# Comparing antibody swaps against acylphosphatase

The target is acylphosphatase from Alphaproteobacteria: MTNTEIKTYRLIIKGKVQNVGFRHWFSDLAISLGLNGYVQNKQSKDEVEAIVQGDMQSILSITEKSKTGPHLALVEGVIPSNIISNVKYSGFIVKYENN

The starting antibody Fv, with heavy (HC) and light (LC) chains each numbered sequentially: VH: EVQLVQSGAEVKKPGESLKISCKGSGYDIANLYIGWVRQMPGKGLEWMGLIDIEEGATEYSPSFQGQVTISADKSITTAYLQWSSLKASDTAMYYCAREKVYSDDSEDSWGQGTLVTVSS VL: DIVMTQTPLSSPVTLGQPASISCRSSQSFGGDTFKRFISWLQQRPGQPPRLLIYEGSKRASGVPDRFSGSGAGTDFTLKISRVEAEDVGVYYCMQNLDYPVTFGGGTKVEIK

Modelled complex:
């Protein structure tokens, strides 16, 4: 029997990270790593929030790669937090909100 | 100024129930996780579990799953640690602490401890 | 579970001399991210633990600069450059990358 441990992390990504293709870049990477969850712009114009759910190695990988981000982004910081979640995400989505 | 203040010391007999508390002041309850840590006499620290104060979600150490109940009352920013039937081996100091150890404010939050003594 | 193995168990030190405490994790995670989840705590006799170092190397508020943390990969170190009488106590490393949160076994620093 194979046990797969599922972890849930919040990432806060700070910098020039909105309107630079960050969320789609992140979503593509998350999908390629088998991660579920979502990514969205925060009301603060210099922040993006992601919830990533999957194996620890994939979470750490996307955390490391987010320090650079896509070409047009200028990432100033990535703050990962292990979180408790009662939600089991299916797939990975980009959330859009009007502010 | 943030603080965690715990309920007072308890002297109990085996088989009795007990609920101890950890009240936070100065906190925004959003993303506030309170953990419980046991320290048996002369021993090191053991993480028991934690709770998301706002959402009520819990995570337990496998060693304590089914042995204690962690709960919260978000209206008064208080976490609880509860036993339905105490054992002599539950004699220990119990600390609460804010579990998000990375923090932009670099301030630590540990409660003062609650000594629980269980003896015949 | 991530096991944190701490050495030495006891560190008797002459007043004014350095002390060094090591902490090793049972798992390697690659990169520099695990360091973000490493903390060091001080517990003086009869007191609750207090945070000394977070994110592997950052000093918590009010912690003197004689305390420093370093490390990468699986190996992390707390150093006290010149031990003072008030530094007597037990020091713990801690990780919160993965649940359950785990502590090292502790290192007792004492003046010899």
């Amino acid at each position: 029997m194979t046990n797969t441990e599922i972890k849930t992390y919040r990432l806060i990504i700070k910098g020039k990270v909105q309107n630079v293709g960050f969320r789609h870049w992140f979503s593509d990477l998350a999908i390629s790593l088998g991660l579920n969850g979502y990514v969205q712009n925060k009301q603060s114009k210099d922040e993006v929030e992601a919830i990533v759910q999957g194996d620890m190695q994939s979470i750490l990988s996307i955390t490391e790669k987010s320090k650079t981000g896509p070409h047009l982004a200028l990432v100033e910081g990535v703050i990962p937090s292990n979180i408790i979640s009662n939600v089991k995400y299916s797939g990975f989505i980009v959330k859009y909100e009007n502010n | 100024e943030v603080q965690l203040v715990q309920s007072g010391a308890e002297v109990k007999k085996p088989g009795e129930s007990l609920k101890i508390s950890c009240k936070g002041s100065g906190y925004d309850i959003a993303n506030l996780y309170i953990g419980w840590v046991r320290q048996m006499p002369g021993k090191g620290l053991e993480w028991m579990g934690l709770i998301d104060i706002e959402e009520g979600a819990t995570e337990y150490s496998p060693s304590f799953q089914g042995q204690v109940t962690i709960s919260a009352d978000k209206s008064i920013t208080t976490a609880y640690l509860q036993w339905s039937s105490l054992k002599a081996s539950d004699t220990a100091m119990y600390y609460c602490a804010r579990e998000k150890v990375y923090s932009d404010d670099s301030e630590d939050s540990w409660g003062q401890g609650t000594l629980v003594t269980v003896s015949s | 579970d991530i096991v944190m193995t701490q050495t030495p168990l006891s560190s008797p030190v002459t007043l004014g001399q350095p002390a060094s405490i090591s902490c090793r994790s049972s798992q390697s995670f690659g990169g520099d991210t695990f360091k973000r989840f490493i903390s060091w705590l001080q517990q003086r006799p009869g007191q609750p633990p207090r945070l000394l170092i977070y994110e592997g190397s950052k000093r918590a508020s009010g912690v003197p600069d004689r305390f420093s943390g370093s490390g990468a990969g699986t190996d992390f170190t707390l150093k006290i450059s010149r031990v003072e009488a008030e530094d007597v106590g037990v020091y713990y490393c801690m990780q919160n990358l993965d649940y359950p949160v785990t502590f090292g076994g502790g290192t007792k620093v004492e003046i010899k």

Nothing here is measured in a lab; every structure and every effect on binding is a model's prediction.

## Design 1: HC Asp104Pro, LC Phe37Arg

Q: Does this variant hold onto the target as well as the starting baseline?

A: No, it is predicted to hold on less well. In CDR-L1, LC Phe37 lies against target Tyr9 and Pro80, whereas arginine only hydrogen-bonds to the Pro80 backbone. In CDR-H3, HC Pro104 gives up a marginal contact. A charge beside those target rings may be unwelcome, or proline may constrain its loop.

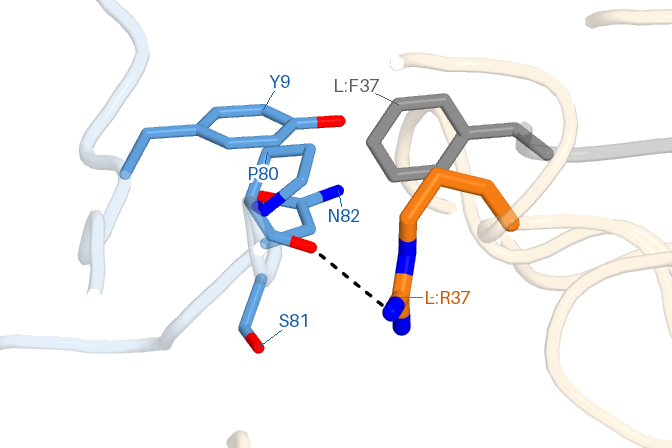
LC Phe37Arg, with the old side chain gray, the new one orange, and target Tyr9, Pro80, Ser81 and Asn82 blue. The close-ups each come from a single predicted structure, whose polar contacts are dashed; the discussion ignores those that don't recur across predictions.

## Design 2: LC Thr33Ile, Arg36Leu, Phe37Gln

Q: How does this variant's affinity compare with the baseline's?

A: The predictions match closely. In CDR-L1, LC Ile33 and Leu36 trade hydrogen bonds to target Glu64 and Val78 for nonpolar contact around Pro80. LC Gln37 replaces ring packing with a hydrogen bond to that proline's backbone. Gains and losses may cancel, and the baseline stays.

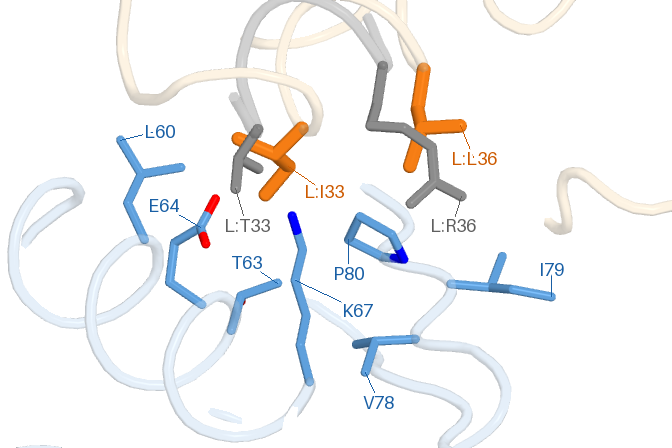
LC Thr33Ile and Arg36Leu near target Leu60, Thr63, Glu64, Val78 and Pro80.

## Design 3: HC Leu50Arg, HC Tyr102Asp, LC Phe37Tyr

Q: Would you keep this variant or drop it?

A: Drop it; predicted binding suffers. HC Arg50 in CDR-H2 adds hydrogen bonds to target Asn82, but LC Tyr99 loses its own, suggesting competition. HC Asp102 in CDR-H3 only grazes target Ile79, where tyrosine rested, and LC Tyr37 loses target Tyr9.

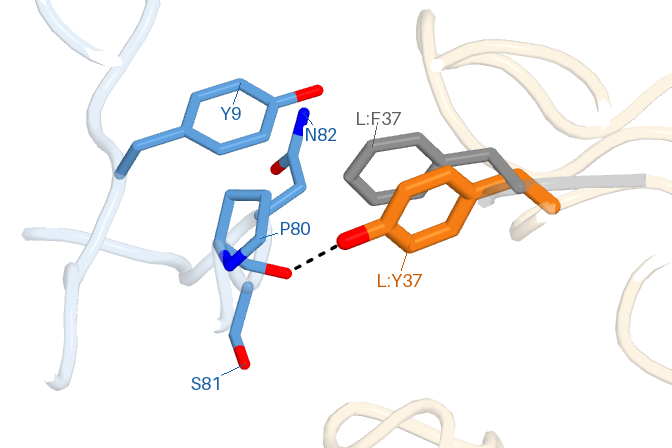
LC Phe37Tyr with target Tyr9, Pro80, Ser81 and Asn82.

## Design 4: HC Asp52Tyr, Lys100Gln

Q: What do these swaps do to the interaction?

A: Nothing notable; the modelled interaction holds. HC Tyr52 in CDR-H2 settles against target Ile84, and HC Gln100 in CDR-H3 removes a positive charge near target Arg10. Both look helpful, but losses elsewhere, including HC Tyr33's hydrogen bond to target Ile84, may offset them. Neither swap is kept.

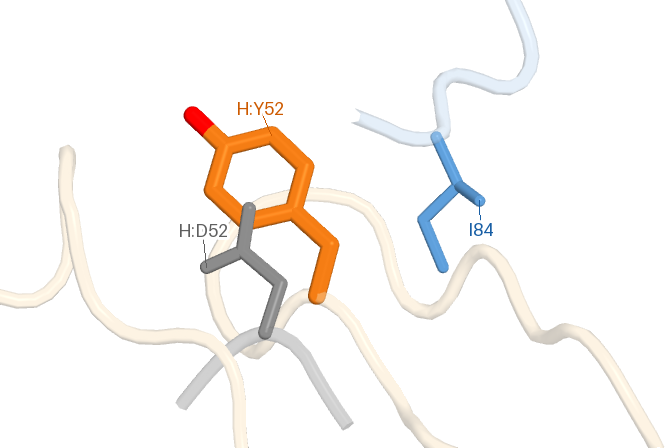
HC Asp52Tyr beside target Ile84.

## Design 5: HC Ala57Gly, Tyr102Leu

Q: Would switching to this variant improve our hit?

A: No, it is predicted to be a lateral change, so the baseline stands. Without alanine's methyl group, HC Gly57 in CDR-H2 scarcely reaches target Ile84. HC Leu102 leans on target Arg10 instead of Ile79, apparently a tolerable exchange.

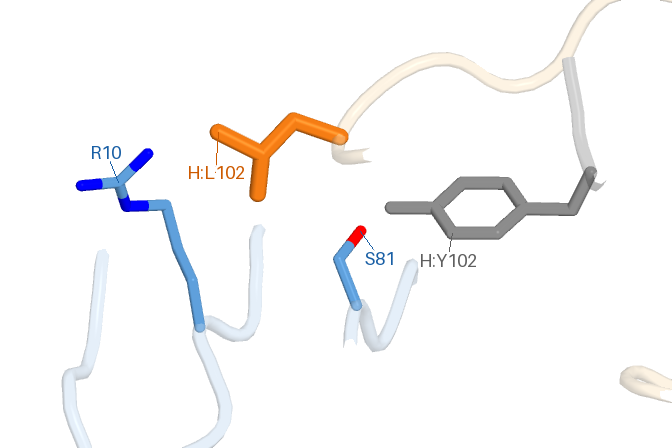
HC Tyr102Leu near target Arg10 and Ser81, with the old binder laid onto the new pose.

## Design 6: HC Asn31Asp, LC Phe29Tyr, LC Asp32Arg

Q: Does this variant still grip the target as well as before?

A: Yes, about as well in the prediction, leaving the baseline unchanged. HC Asp31 in CDR-H1 turns a hydrogen bond with target Arg10 into a salt bridge. In CDR-L1, LC Tyr29 keeps phenylalanine's contacts with target Met56 and Leu60. LC Arg32 pairs with target Glu64 but also approaches Lys67, whose positive charge may cancel the benefit.

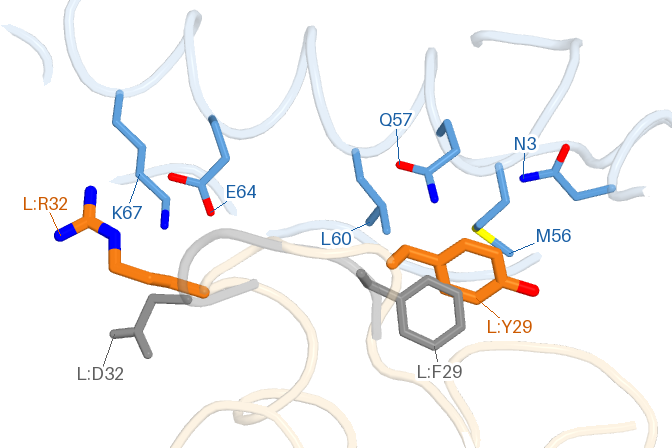
LC Phe29Tyr and Asp32Arg near target Met56, Leu60, Glu64 and Lys67.

## Design 7: HC Ile51Phe, HC Tyr102Glu, LC Asn96Ser

Q: Where does this variant's affinity stand against the baseline?

A: Its predicted affinity is a close match, and it is not adopted. HC Glu102 leaves target Ile79 for a salt bridge with Arg10, while LC Ser96 in CDR-L3 hydrogen-bonds through its backbone to target Asn82. HC Phe51 in CDR-H2 makes no lasting contact. The pose shifts, and HC Asn31 and LC Phe29 lose their contacts, perhaps balancing the gains.

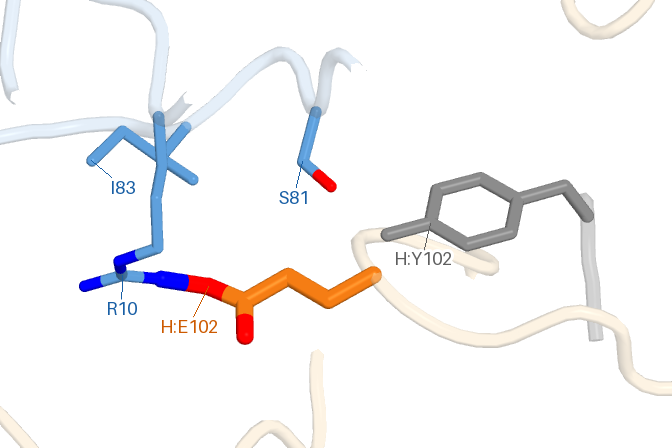
HC Tyr102Glu near target Arg10, Ser81 and Ile83, with the old binder superimposed on the new pose.

## Design 8: LC Leu97Gly, Tyr99Thr

Q: Is this one to keep or drop?

A: Drop it; predicted binding suffers badly. In the baseline's CDR-L3, LC Leu97 nestles against target Tyr9, Met56 and Leu60, while LC Tyr99 rests on target Asn82 and hydrogen-bonds to its backbone. The variant cannot be placed reliably, so its contacts are unknown. Shrinking both side chains plausibly removes an anchor.

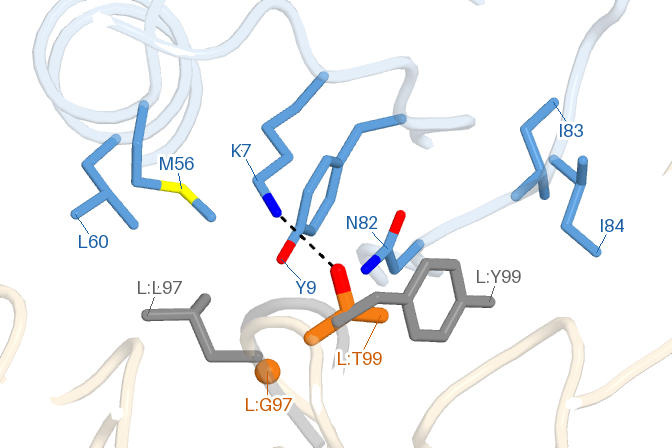
LC Leu97Gly and Tyr99Thr with target Tyr9, Met56, Leu60 and Asn82.

## Design 9: LC Phe37Met, Asn96Thr

Q: What does this pair do to the interaction?

A: It tightens the predicted interaction and becomes the baseline. LC Met37, flexible and nonpolar, preserves contact with target Tyr9 and Pro80. LC Thr96 gains a backbone hydrogen bond to target Asn82, which asparagine only brushed. LC Phe34 also engages target Tyr9 and Leu60 as LC Phe29 lets go. Either swap could be responsible.

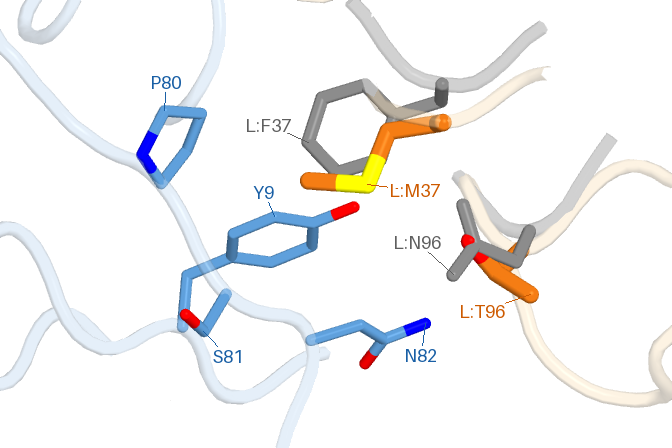
LC Phe37Met and Asn96Thr beside target Tyr9, Pro80, Ser81 and Asn82.

## Design 10: HC Ala57Phe, Tyr102His

Q: Would replacing the baseline with this variant give a better hit?

A: No, the model sees a sideways move, and neither swap stays. The larger HC Phe57 reaches target Asn86 as well as Ile84. HC His102 keeps the baseline tyrosine's contact with target Arg10, loses Ile12 and adds a backbone hydrogen bond to Ser81. Extra contacts need not bring a gain.

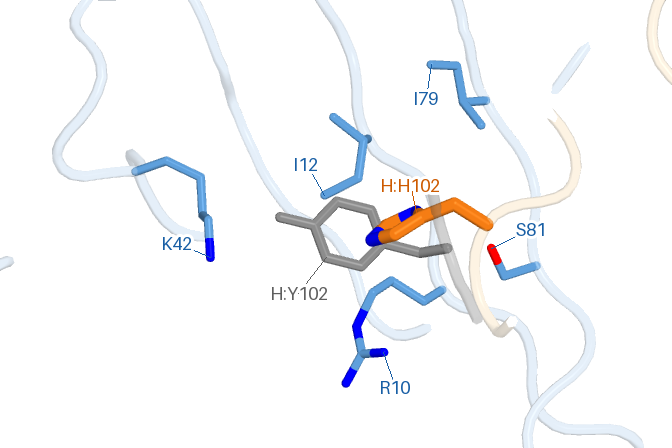
HC Tyr102His near target Arg10, Ile12, Ile79 and Ser81.

## Design 11: HC Ile53Pro, LC Lys35Leu, LC Gly56Ala

Q: Does this variant hold on as well as the baseline?

A: Yes, and it is predicted to do even better, so all three swaps carry forward. These positions, in CDR-H2, CDR-L1 and CDR-L2 respectively, have no consistent target contact before or after. LC Met37 newly touches target Ser81, but contacts hardly explain the result. Proline and alanine restrict backbone motion and might steady their loops.

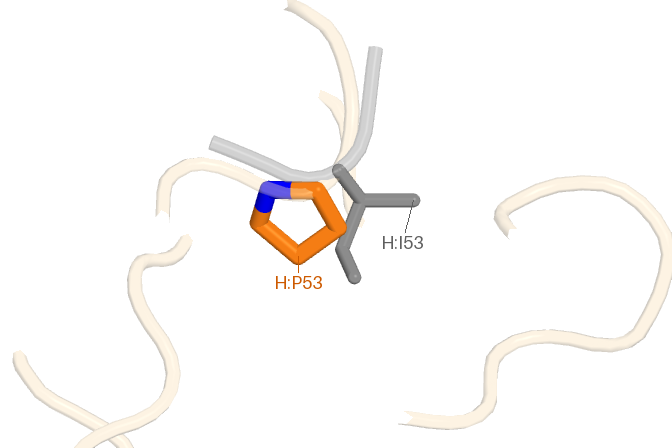
HC Ile53Pro, with no target residue close enough to draw.

## Design 12: HC Asp52Leu, LC Tyr99Leu

Q: How does this design compare with the baseline in affinity?

A: It falls far short in the prediction. LC Leu99 loses tyrosine's hydrogen bond to the target Asn82 backbone and its snug fit against Asn82 and Ile84. LC Thr96's hydrogen bond goes too, and HC Leu52 loses aspartate's contact with target Ile84. Both chains seem to slacken around the same target loop.

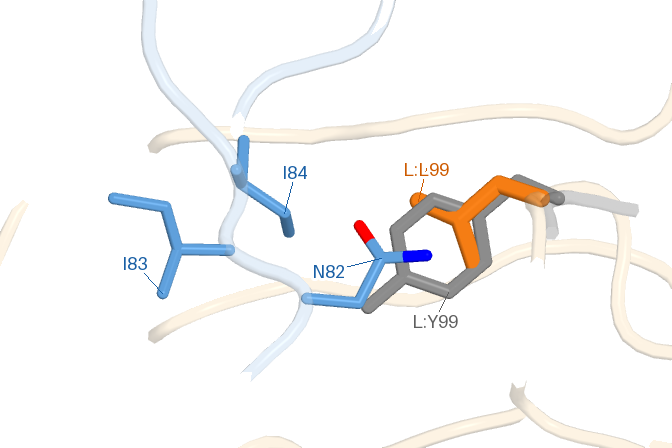
LC Tyr99Leu with target Asn82, Ile83 and Ile84.

## Design 13: HC Glu99Gln, HC Ser103Asp, LC Met37Phe

Q: Should this variant be kept or dropped?

A: Keep it as the new baseline; predicted binding improves. In CDR-H3, HC Asp103 forms a salt bridge with target Lys14 and lies against Ile79, where serine had no stable contact. HC Gln99, like the glutamate, stays off the target. LC Phe37 returns, retaining target Tyr9 and Pro80 but not Ser81. The charge pair is a plausible contributor, though no design isolates it.

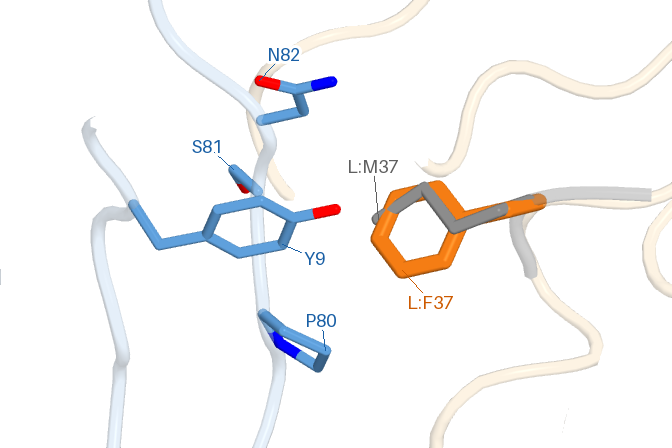
LC Met37Phe beside target Tyr9, Pro80, Ser81 and Asn82.

## Design 14: HC Asp103Gly, LC Phe34Trp, LC Tyr99Phe

Q: What happens to the interaction with these swaps?

A: The modelled interaction loosens. HC Gly103 gives up target Lys14 and Ile79. LC Phe99 keeps its ring contacts but, lacking a hydroxyl, loses the hydrogen bond to target Asn82. In CDR-L1, LC Trp34 adds contact with target Tyr9 and a hydrogen bond to Glu64, apparently too little to compensate.

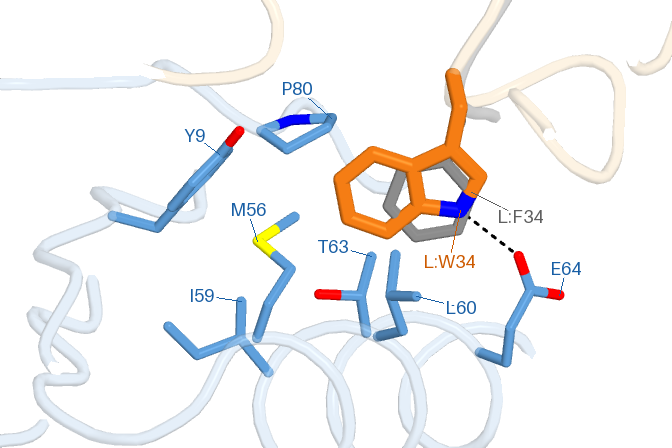
LC Phe34Trp among target Tyr9, Leu60, Thr63, Glu64 and Pro80.

## Design 15: HC Val101Gln, HC Asp103Leu, LC Tyr99Ser

Q: Would moving to this variant improve our hit?

A: No, it is a large predicted setback. HC Gln101 in CDR-H3 preserves the backbone hydrogen bond to target Ser81, but uncharged HC Leu103 cannot pair with target Lys14. Little LC Ser99 abandons target Asn82 and Ile84 for a backbone hydrogen bond to Lys7. Losing the acid, the ring or both probably accounts for the drop.

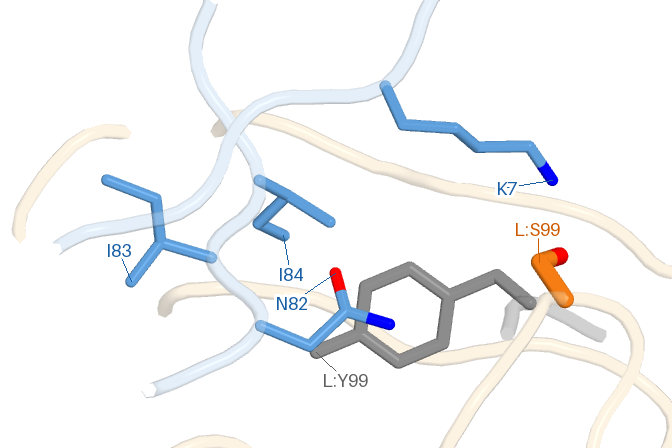
LC Tyr99Ser with target Lys7, Asn82, Ile83 and Ile84.

## What this target wants

Design 13 is the overall best, with far better predicted binding than the start. It carries HC Ile53Pro, Glu99Gln and Ser103Asp, plus LC Lys35Leu, Gly56Ala and Asn96Thr.

Its sequence: VH: EVQLVQSGAEVKKPGESLKISCKGSGYDIANLYIGWVRQMPGKGLEWMGLIDPEEGATEYSPSFQGQVTISADKSITTAYLQWSSLKASDTAMYYCARQKVYDDDSEDSWGQGTLVTVSS VL: DIVMTQTPLSSPVTLGQPASISCRSSQSFGGDTFLRFISWLQQRPGQPPRLLIYEASKRASGVPDRFSGSGAGTDFTLKISRVEAEDVGVYYCMQTLDYPVTFGGGTKVEIK

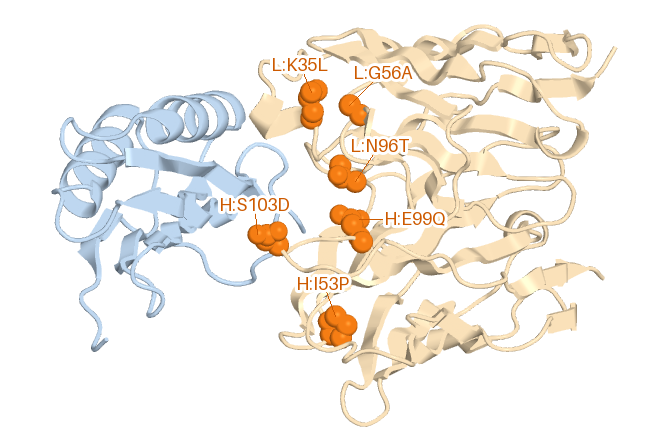
The final complex, with the target pale blue, the binder pale orange and side chains that differ from the start as orange spheres.

The predictions favor a binder that follows the target from Ile79 to Ile84. The backbones of HC Val101, LC Thr96 and LC Leu97 hydrogen-bond to target Ser81 or Asn82, while HC Tyr33 and CDR-H2 surround target Ile84.

Because swaps come in groups, side-chain preferences are inferences. The clearest is tyrosine at LC 99, offering target Asn82 both a ring and a hydroxyl. The predictions also favor an acid at HC 103 facing target Lys14, and phenylalanine or methionine at LC 37 against target Tyr9 and Pro80. LC Phe34 covers the target helix at Leu60 and Thr63, and LC Asp98 pairs with target Lys7. HC 102 accepts several chemistries.

The predictions argue against replacing LC Tyr99, especially with a nonaromatic residue, and against removing the HC 103 acid. Glycine at LC 97 and arginine at LC 37 or HC 50 also appear only in designs with weaker predicted binding.